Changing a nanobody against a bacterial tautomerase-like protein

The target was a bacterial 4-oxalocrotonate tautomerase-like domain-containing protein: MPYLNARICAPQSPETTNKIADFLTELTAEVLGKKKELTSVAVEYVSANEWFIGGTSLDSQGLATFYLDIKITEGSNTKNQKADYIQKVFAAFESVLGSLNPASYIVIHEVRADSWGYEGATQEFRYIKGKTL

The starting binder was a 118-residue nanobody: EVQLVESGGGLVQAGGSLRLSCAASGSIIRDNNTRWYRQAPGKQRELVASIFDDGSIRYVDSVKGRFTISRDNAENTLYLQMNSLKPEDTAVYYCWDTNPTKYWETYWGQGTQVTVSS

Predicted complex (target, then binder):
């Protein structure tokens, strides 16, 4: 159900990509309580000469960076869960990628239940159908 | 319980050498992501050298060619050989390790002081 898009500026390898997908799936389940089987993670890489922080390219800084977009249903997680998620995801990226530029962002997009879904049904419809009205 | 204990720091004249050690217990140095950091007075902590779980090694530019990171799998110990030391290398040096599967769980040693006099 949650959708995660991770953009990475760091040396690309299948091992690194697998670690990122694994810890994002695990943290999304452990901290946000989402089902692993419905957690969709896309990982894409951006060249260090095409990513700029403070007007300076990452290849000249010798640092890695990332940008994480995660979409969840509005009202499904508390402020404390979101704060804990942001902290642990940043720590996991730093562990896997090495030294990070501090301007590595995690954005939690809260989406109204009637405005997204999977398998052709909104999250709102799935909630109502599960109630057996 | 994870413990990282650094040793080998001290006072040395410019151009000298030191070898830092980090003994790990409750955590695995071998086949894991391990690092040395340093923090000079009034400055942010900075990465010095890394060994990744695949054995690849990275250094910050200011220490390349002078410092060598290594590990001993049998002793579960991380090393930093520091040669051609300069006064700007003066800092507290910290060993860092991570949980091999829960990458958000990271561990720090207490630090060892390195002072390089001119």
């Amino acid at each position: 159900m949650p959708y995660l898009n991770a953009r990475i500026c760091a040396p690309q390898s299948p091992e690194t990509t697998n670690k990122i997908a694994d810890f994002l799936t695990e943290l999304t389940a452990e901290v946000l309580g989402k089902k692993k089987e419905l957690t969709s993670v896309a990982v894409e890489y951006v060249s260090a000469n095409e990513w700029f922080i403070g007007g300076t390219s990452l290849d000249s800084q010798g640092l890695a960076t990332f940008y994480l977009d995660i979409k969840i249903t509005e009202g499904s997680n508390t402020k404390n869960q979101k704060a804990d998620y942001i902290q642990k995801v940043f720590a996991a990226f730093e562990s896997v990628l090495g030294s990070l530029n501090p301007a590595s962002y995690i954005v939690i997009h809260e989406v109204r239940a009637d405005s997204w879904g999977y398998e052709g049904a909104t999250q709102e419809f799935r909630y109502i159908k599960g109630k057996t009205l | 319980e994870v413990q990282l204990v650094e040793s080998g720091g001290g006072l040395v004249q410019a151009g000298g050498s030191l070898r830092l050690s980090c003994a790990a217990s409750g955590s695995i140095i071998r086949d894991n992501n391990t690092r040395w950091y340093r923090q000079a007075p009034g400055k942010q902590r900075e990465l010095v050298a890394s060994i990744f779980d695949d054995g690849s090694i990275r250094y910050v530019d200011s220490v390349k060619g002078r410092f060598t990171i290594s590990r001993d799998n049998a002793e579960n110990t991380l090393y930093l050989q520091m040669n051609s030391l300069k006064p700007e290398d003066t800092a507290v040096y910290y060993c860092w390790d991570t949980n091999p599967t829960k990458y958000w769980e990271t561990y720090w040693g207490q630090g060892t002081q390195v002072t390089v006099s001119s």

The site lay on the target's helices, around Lys19 to Leu27 and Lys88 to Val96, and on the loop holding Gly98 and Ser99. The binder's CDR3 covered the helices, while its CDR1, CDR2 and framework met the end of one helix and the loop beyond. Residues are numbered sequentially along each chain, not by an antibody scheme.

All structures and binding changes here were computed, with nothing measured in the lab. Each trial altered the incumbent, the best design up to that point, and was compared with it.

In trial 1, adding R35P, D53E, T98N and Y103K was predicted to make binding far weaker. The binder's Arg35 in CDR1 had hydrogen-bonded to the target's backbone, its Asp53 in CDR2 had paired with target Lys19, and its Tyr103 in CDR3 had rested against target Lys19, Phe23, Ala92 and Val96. Proline cannot donate such hydrogen bonds, and lysine brings charge to a largely nonpolar patch. The variant had no reliable pose, however, and no single change could be blamed.

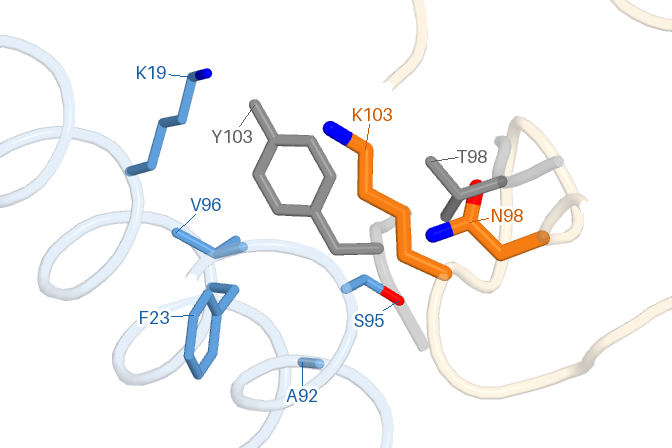
Y103K and T98N laid onto the incumbent's pose near target Lys19, Phe23 and Ser95, with old side chains gray, new ones orange and target residues blue. Dashes in these pictures mark polar contacts in a single prediction; some don't hold up in repeat predictions, and the text doesn't count them.

For N33D, in trial 2, binding was expected to fall. Asn33 in CDR1 had hydrogen-bonded to the backbone of target Ser95, whereas aspartate only grazed that residue. The two side chains are similar in shape, but aspartate lacks the amide that can donate to a backbone carbonyl, a likely reason for the loss.

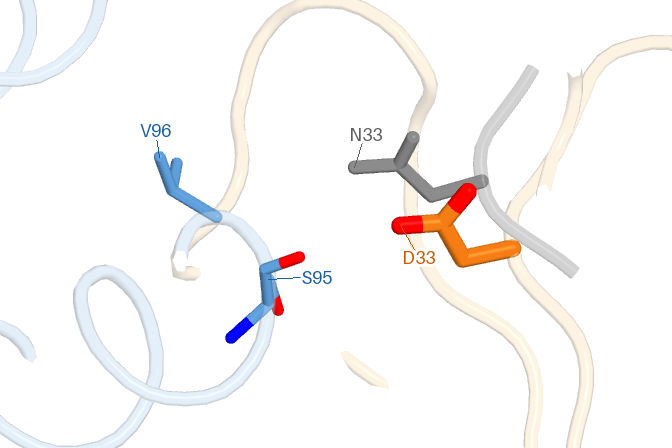
N33D beside target Ser95 and Val96.

Trial 3 built the R35S variant, which was modelled as the weaker binder. Arg35 had hydrogen-bonded to the backbone of target Glu94 and Ser95 and lain against Gly98, while serine kept no lasting contact. Carbonyls at the end of a helix are good partners for arginine, and serine was probably too short to reach them.

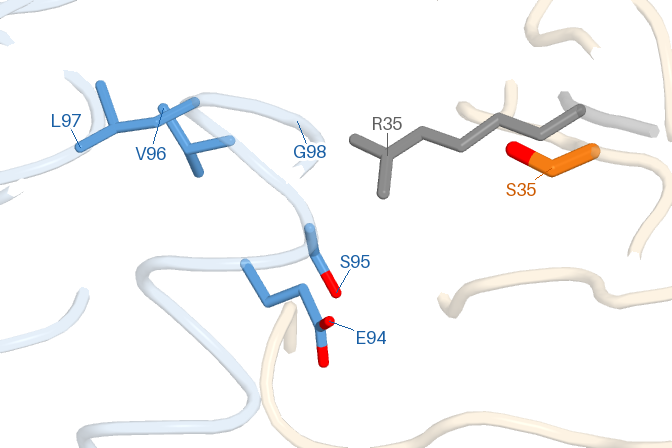
R35S with target Glu94, Ser95 and Gly98.

In trial 4, W104Y made the nanobody bind worse, according to the prediction. Trp104 in CDR3 had spanned target Phe23, Glu26, Leu27, Lys88 and Ala92. Tyrosine kept Leu27 and Lys88 and gained a hydrogen bond to target Glu30, but gave up the rest. The new bond apparently could not repay the loss of tryptophan's broad surface.

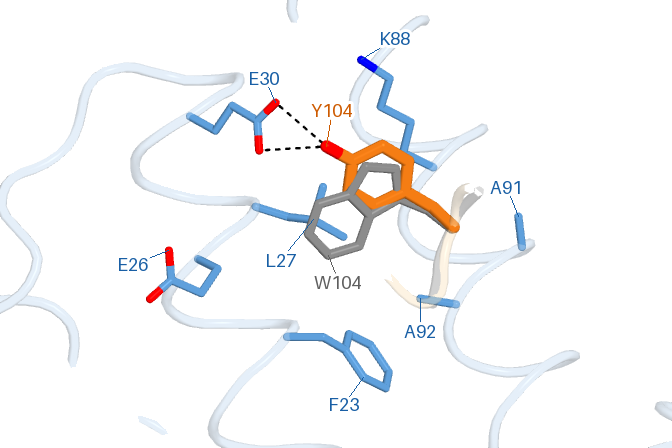
W104Y among target Phe23, Leu27, Glu30 and Lys88.

Adding D31Y, F52R, T98N and W104Y in trial 5 was expected to weaken binding greatly. The binder's Asp31 had made no stable contact, its Thr98 had only brushed target Ser95, and its Phe52 in CDR2 had sat against target Gly98. No dependable pose emerged. W104Y had already been costly alone, but the further drop could not be assigned among the other changes.

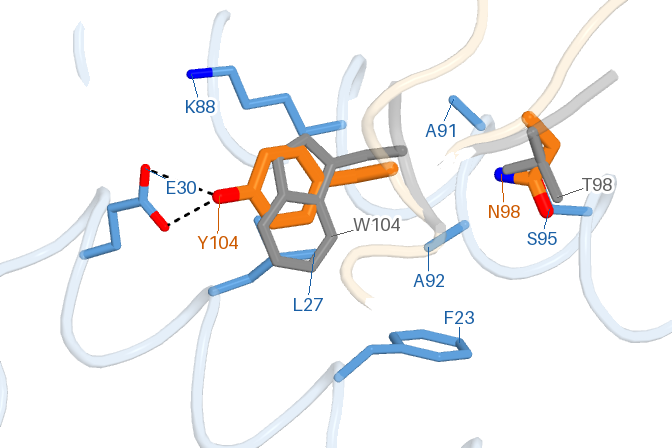
W104Y and T98N near target Phe23, Leu27, Lys88 and Ser95.

For trial 6, with R35F, R58S, Y103R and W104F, predicted binding fell steeply. This set removed Arg35's hydrogen-bonding group, shortened the CDR2 residue that had touched target Pro11, and replaced both CDR3 aromatics covering target Phe23. Several of these could have hurt, and with no convincing pose they could not be separated.

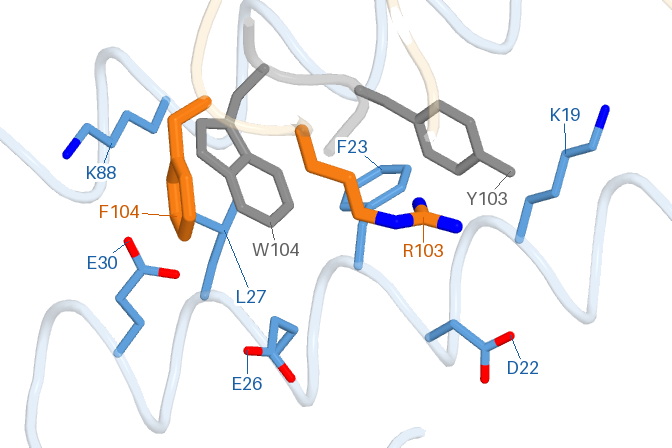
Y103R and W104F laid onto the incumbent's pose near target Lys19, Phe23, Glu26 and Leu27.

The trial 7 variant carried N33R, F52L, D53R and R58G and was computed to be much the weaker binder. It altered residues that had met target Ser95, Gly98, Lys19 and Pro11, respectively, and could not be placed with confidence. Reversing the charge of the binder's Asp53 opposite target Lys19 was one plausible cause, though it was not tested alone.

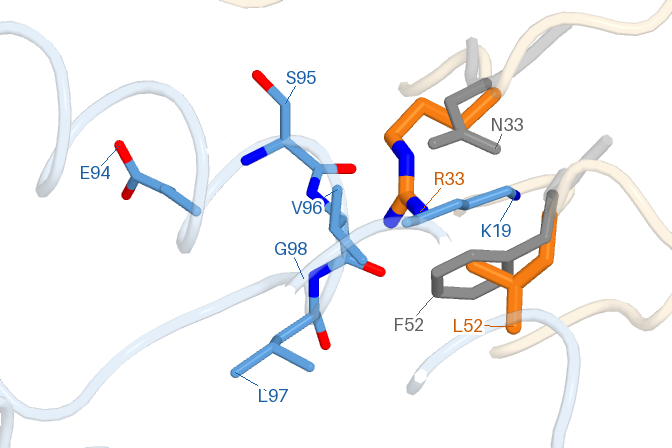
N33R and F52L laid onto the incumbent's pose near target Lys19, Ser95 and Gly98.

In trial 8, K102R made the nanobody a better predicted binder. Lys102 in CDR3 had found no regular partner, but arginine formed a salt bridge with target Glu30. Both side chains are positive, so arginine's extra reach and flat guanidinium group, well matched to a carboxylate, probably made the difference. The K102R design became the incumbent.

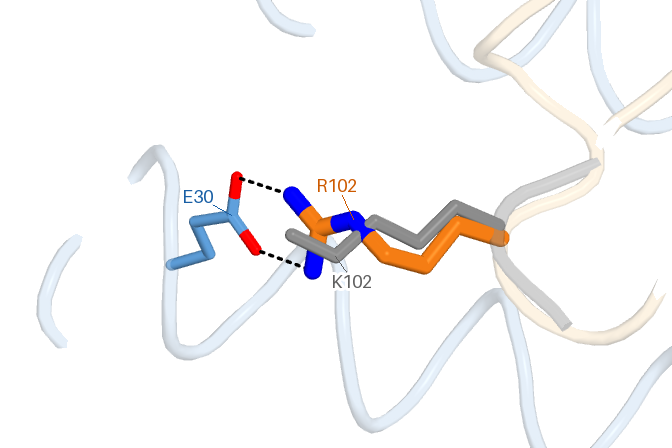
K102R with target Glu30.

Adding D53I in trial 9 was predicted to make binding much weaker. The binder's Asp53 had formed a salt bridge with target Lys19. Isoleucine still touched the lysine but offered nothing to its charge, suggesting that nonpolar contact was a poor substitute for the ion pair in this pose.

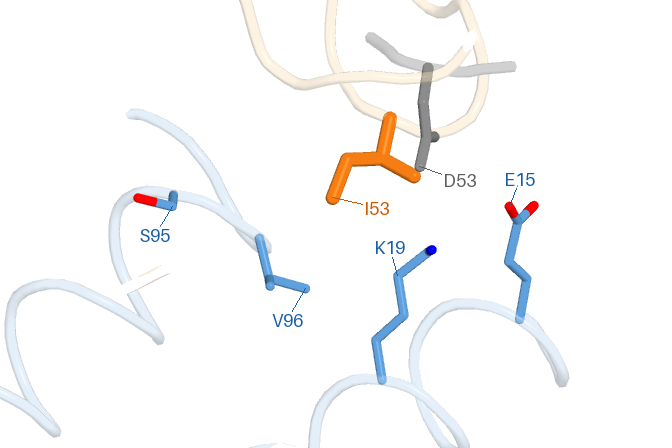
D53I near target Glu15 and Lys19.

For W104I, in trial 10, binding was expected to drop sharply. Tryptophan had bridged the target's helices from Phe23 to Ala92, and with isoleucine no reliable pose remained. Since isoleucine is also hydrophobic, this position seemed to need size and a flat face as well.

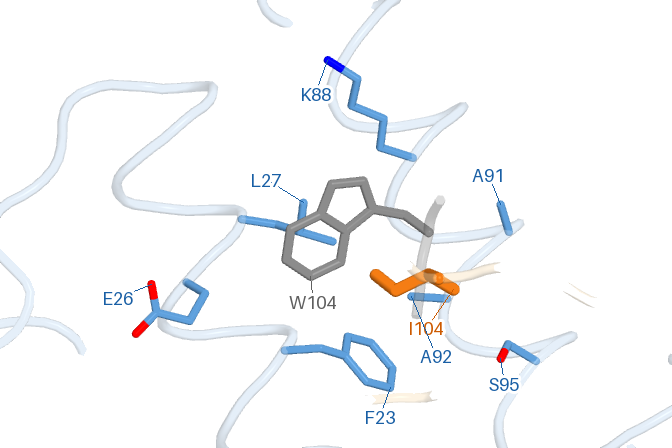
W104I near target Phe23, Leu27, Lys88 and Ala92.

Trial 11 combined T34M, T98N, R102K and W104Y in a variant modelled as by far the weaker binder. The binder's Thr34 and Thr98 had offered little or no contact, but the other changes removed the arginine paired with target Glu30 and shrank the ring at position 104. Earlier single changes made those two the likelier causes, although there was no trustworthy pose to confirm it.

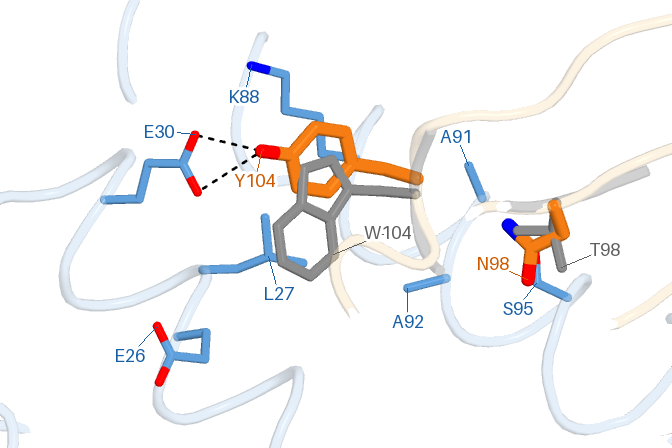
W104Y and T98N near target Leu27, Glu30, Lys88 and Ser95.

In trial 12, F52M left predicted binding about the same. The binder's Phe52 had leaned on target Gly98, and methionine made no consistent contact, so that touch apparently contributed little. The incumbent kept its phenylalanine.

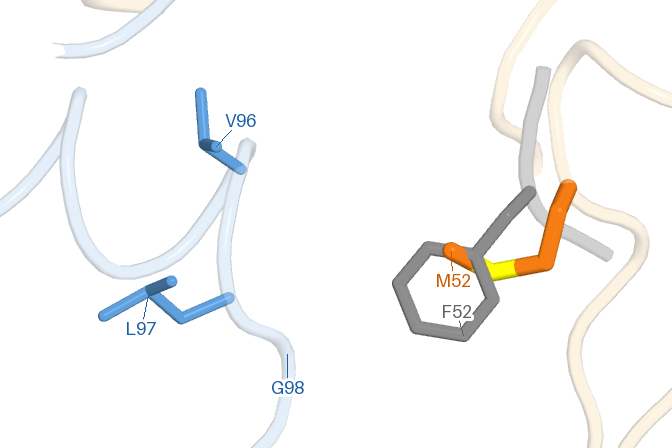
F52M near target Val96, Leu97 and Gly98.

Adding W104Y alone in trial 13, now alongside Arg102, was expected to make binding far weaker. The penalty exceeded that in trial 4, and this time no credible pose replaced tryptophan's contacts across the target's helices. The contacts did not explain the difference.

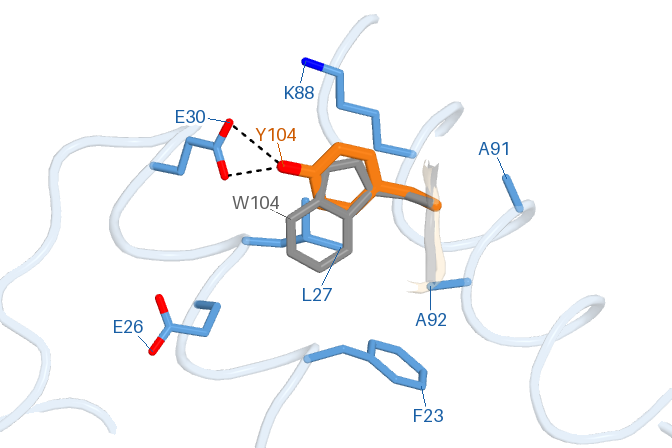
W104Y near target Phe23, Glu26, Leu27 and Glu30.

For R35S, F52Y, W96E and W104L, in trial 14, computed binding fell a long way. R35S had hurt alone, as had the other replacements tested singly for Trp104. W96E also put a charge where a CDR3 ring had rested on target Ser95. The pose was too uncertain to apportion the loss.

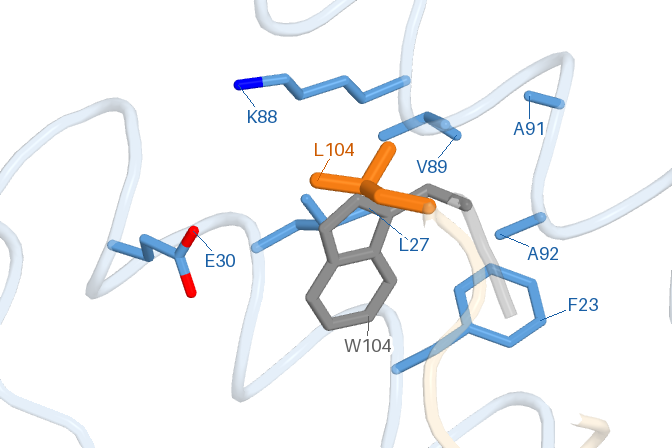
W104L laid onto the incumbent's pose near target Phe23, Leu27, Lys88 and Ala92.

The trial 15 variant, with I28T, T34M, T98N and Y103L, was predicted to be the stronger binder. CDR1 positions 28 and 34 had no stable target contact before or after. In CDR3, Asn98 hydrogen-bonded to target Ser95, which threonine had only skimmed. Leu103 gave up tyrosine's contacts with target Lys19, Phe23 and Val96, but sat against Ala92 and Ser95 and kept the backbone hydrogen bond to Ser95.

The binder's framework also gained contacts: Tyr37 hydrogen-bonded to the backbone of target Gly98, the backbone of Leu47 bonded to target Ser99, and Gln44 met target Pro102. Meanwhile the binder's Asn33 lost its hydrogen bond and Asp53 its salt bridge. The nanobody seemed to have shifted toward the loop, though no one change could take the credit. All four were carried forward.

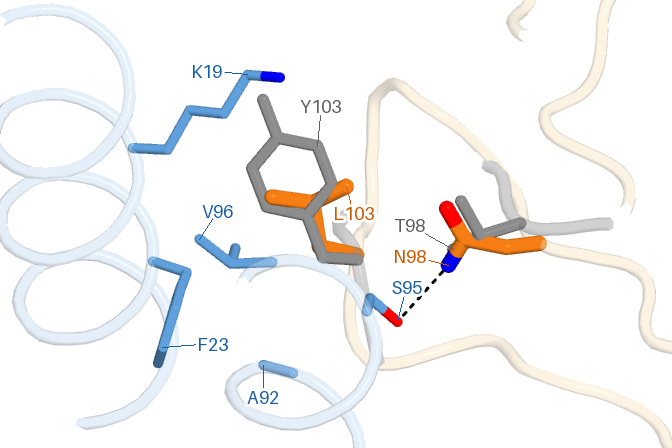
Y103L and T98N near target Phe23, Ala92, Ser95 and Val96.

The best design overall therefore carried I28T, T34M, T98N, K102R and Y103L. It was predicted to bind far better than the start, with moderate confidence in the modelled interface.

Its sequence was: EVQLVESGGGLVQAGGSLRLSCAASGSTIRDNNMRWYRQAPGKQRELVASIFDDGSIRYVDSVKGRFTISRDNAENTLYLQMNSLKPEDTAVYYCWDNNPTRLWETYWGQGTQVTVSS

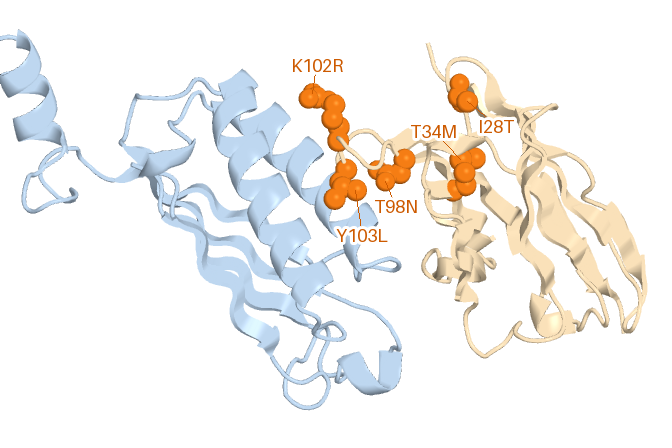
The final complex, with the target pale blue, the binder pale orange and side chains that differ from the start as orange spheres.

Against this target, the predictions favored a large, flat tryptophan at binder position 104, covering target Phe23, Glu26, Leu27, Lys88 and Ala92. They also favored arginine at binder position 35, for the backbone of target Glu94 and Ser95, and at 102, for target Glu30. In the best design, the binder's Trp96, Asn98 and Leu103 surrounded target Ser95, its Arg45 and Trp108 engaged target Glu94, and other framework residues held the loop.

The predictions argued against smaller side chains at binder position 104 and a short one at 35. They disfavored aspartate at 33 and isoleucine at 53 while those positions faced target Ser95 and Lys19, although the best design did without both original bonds. Binder position 52 tolerated methionine, and 103 did not have to be aromatic, at least in the company of the other changes.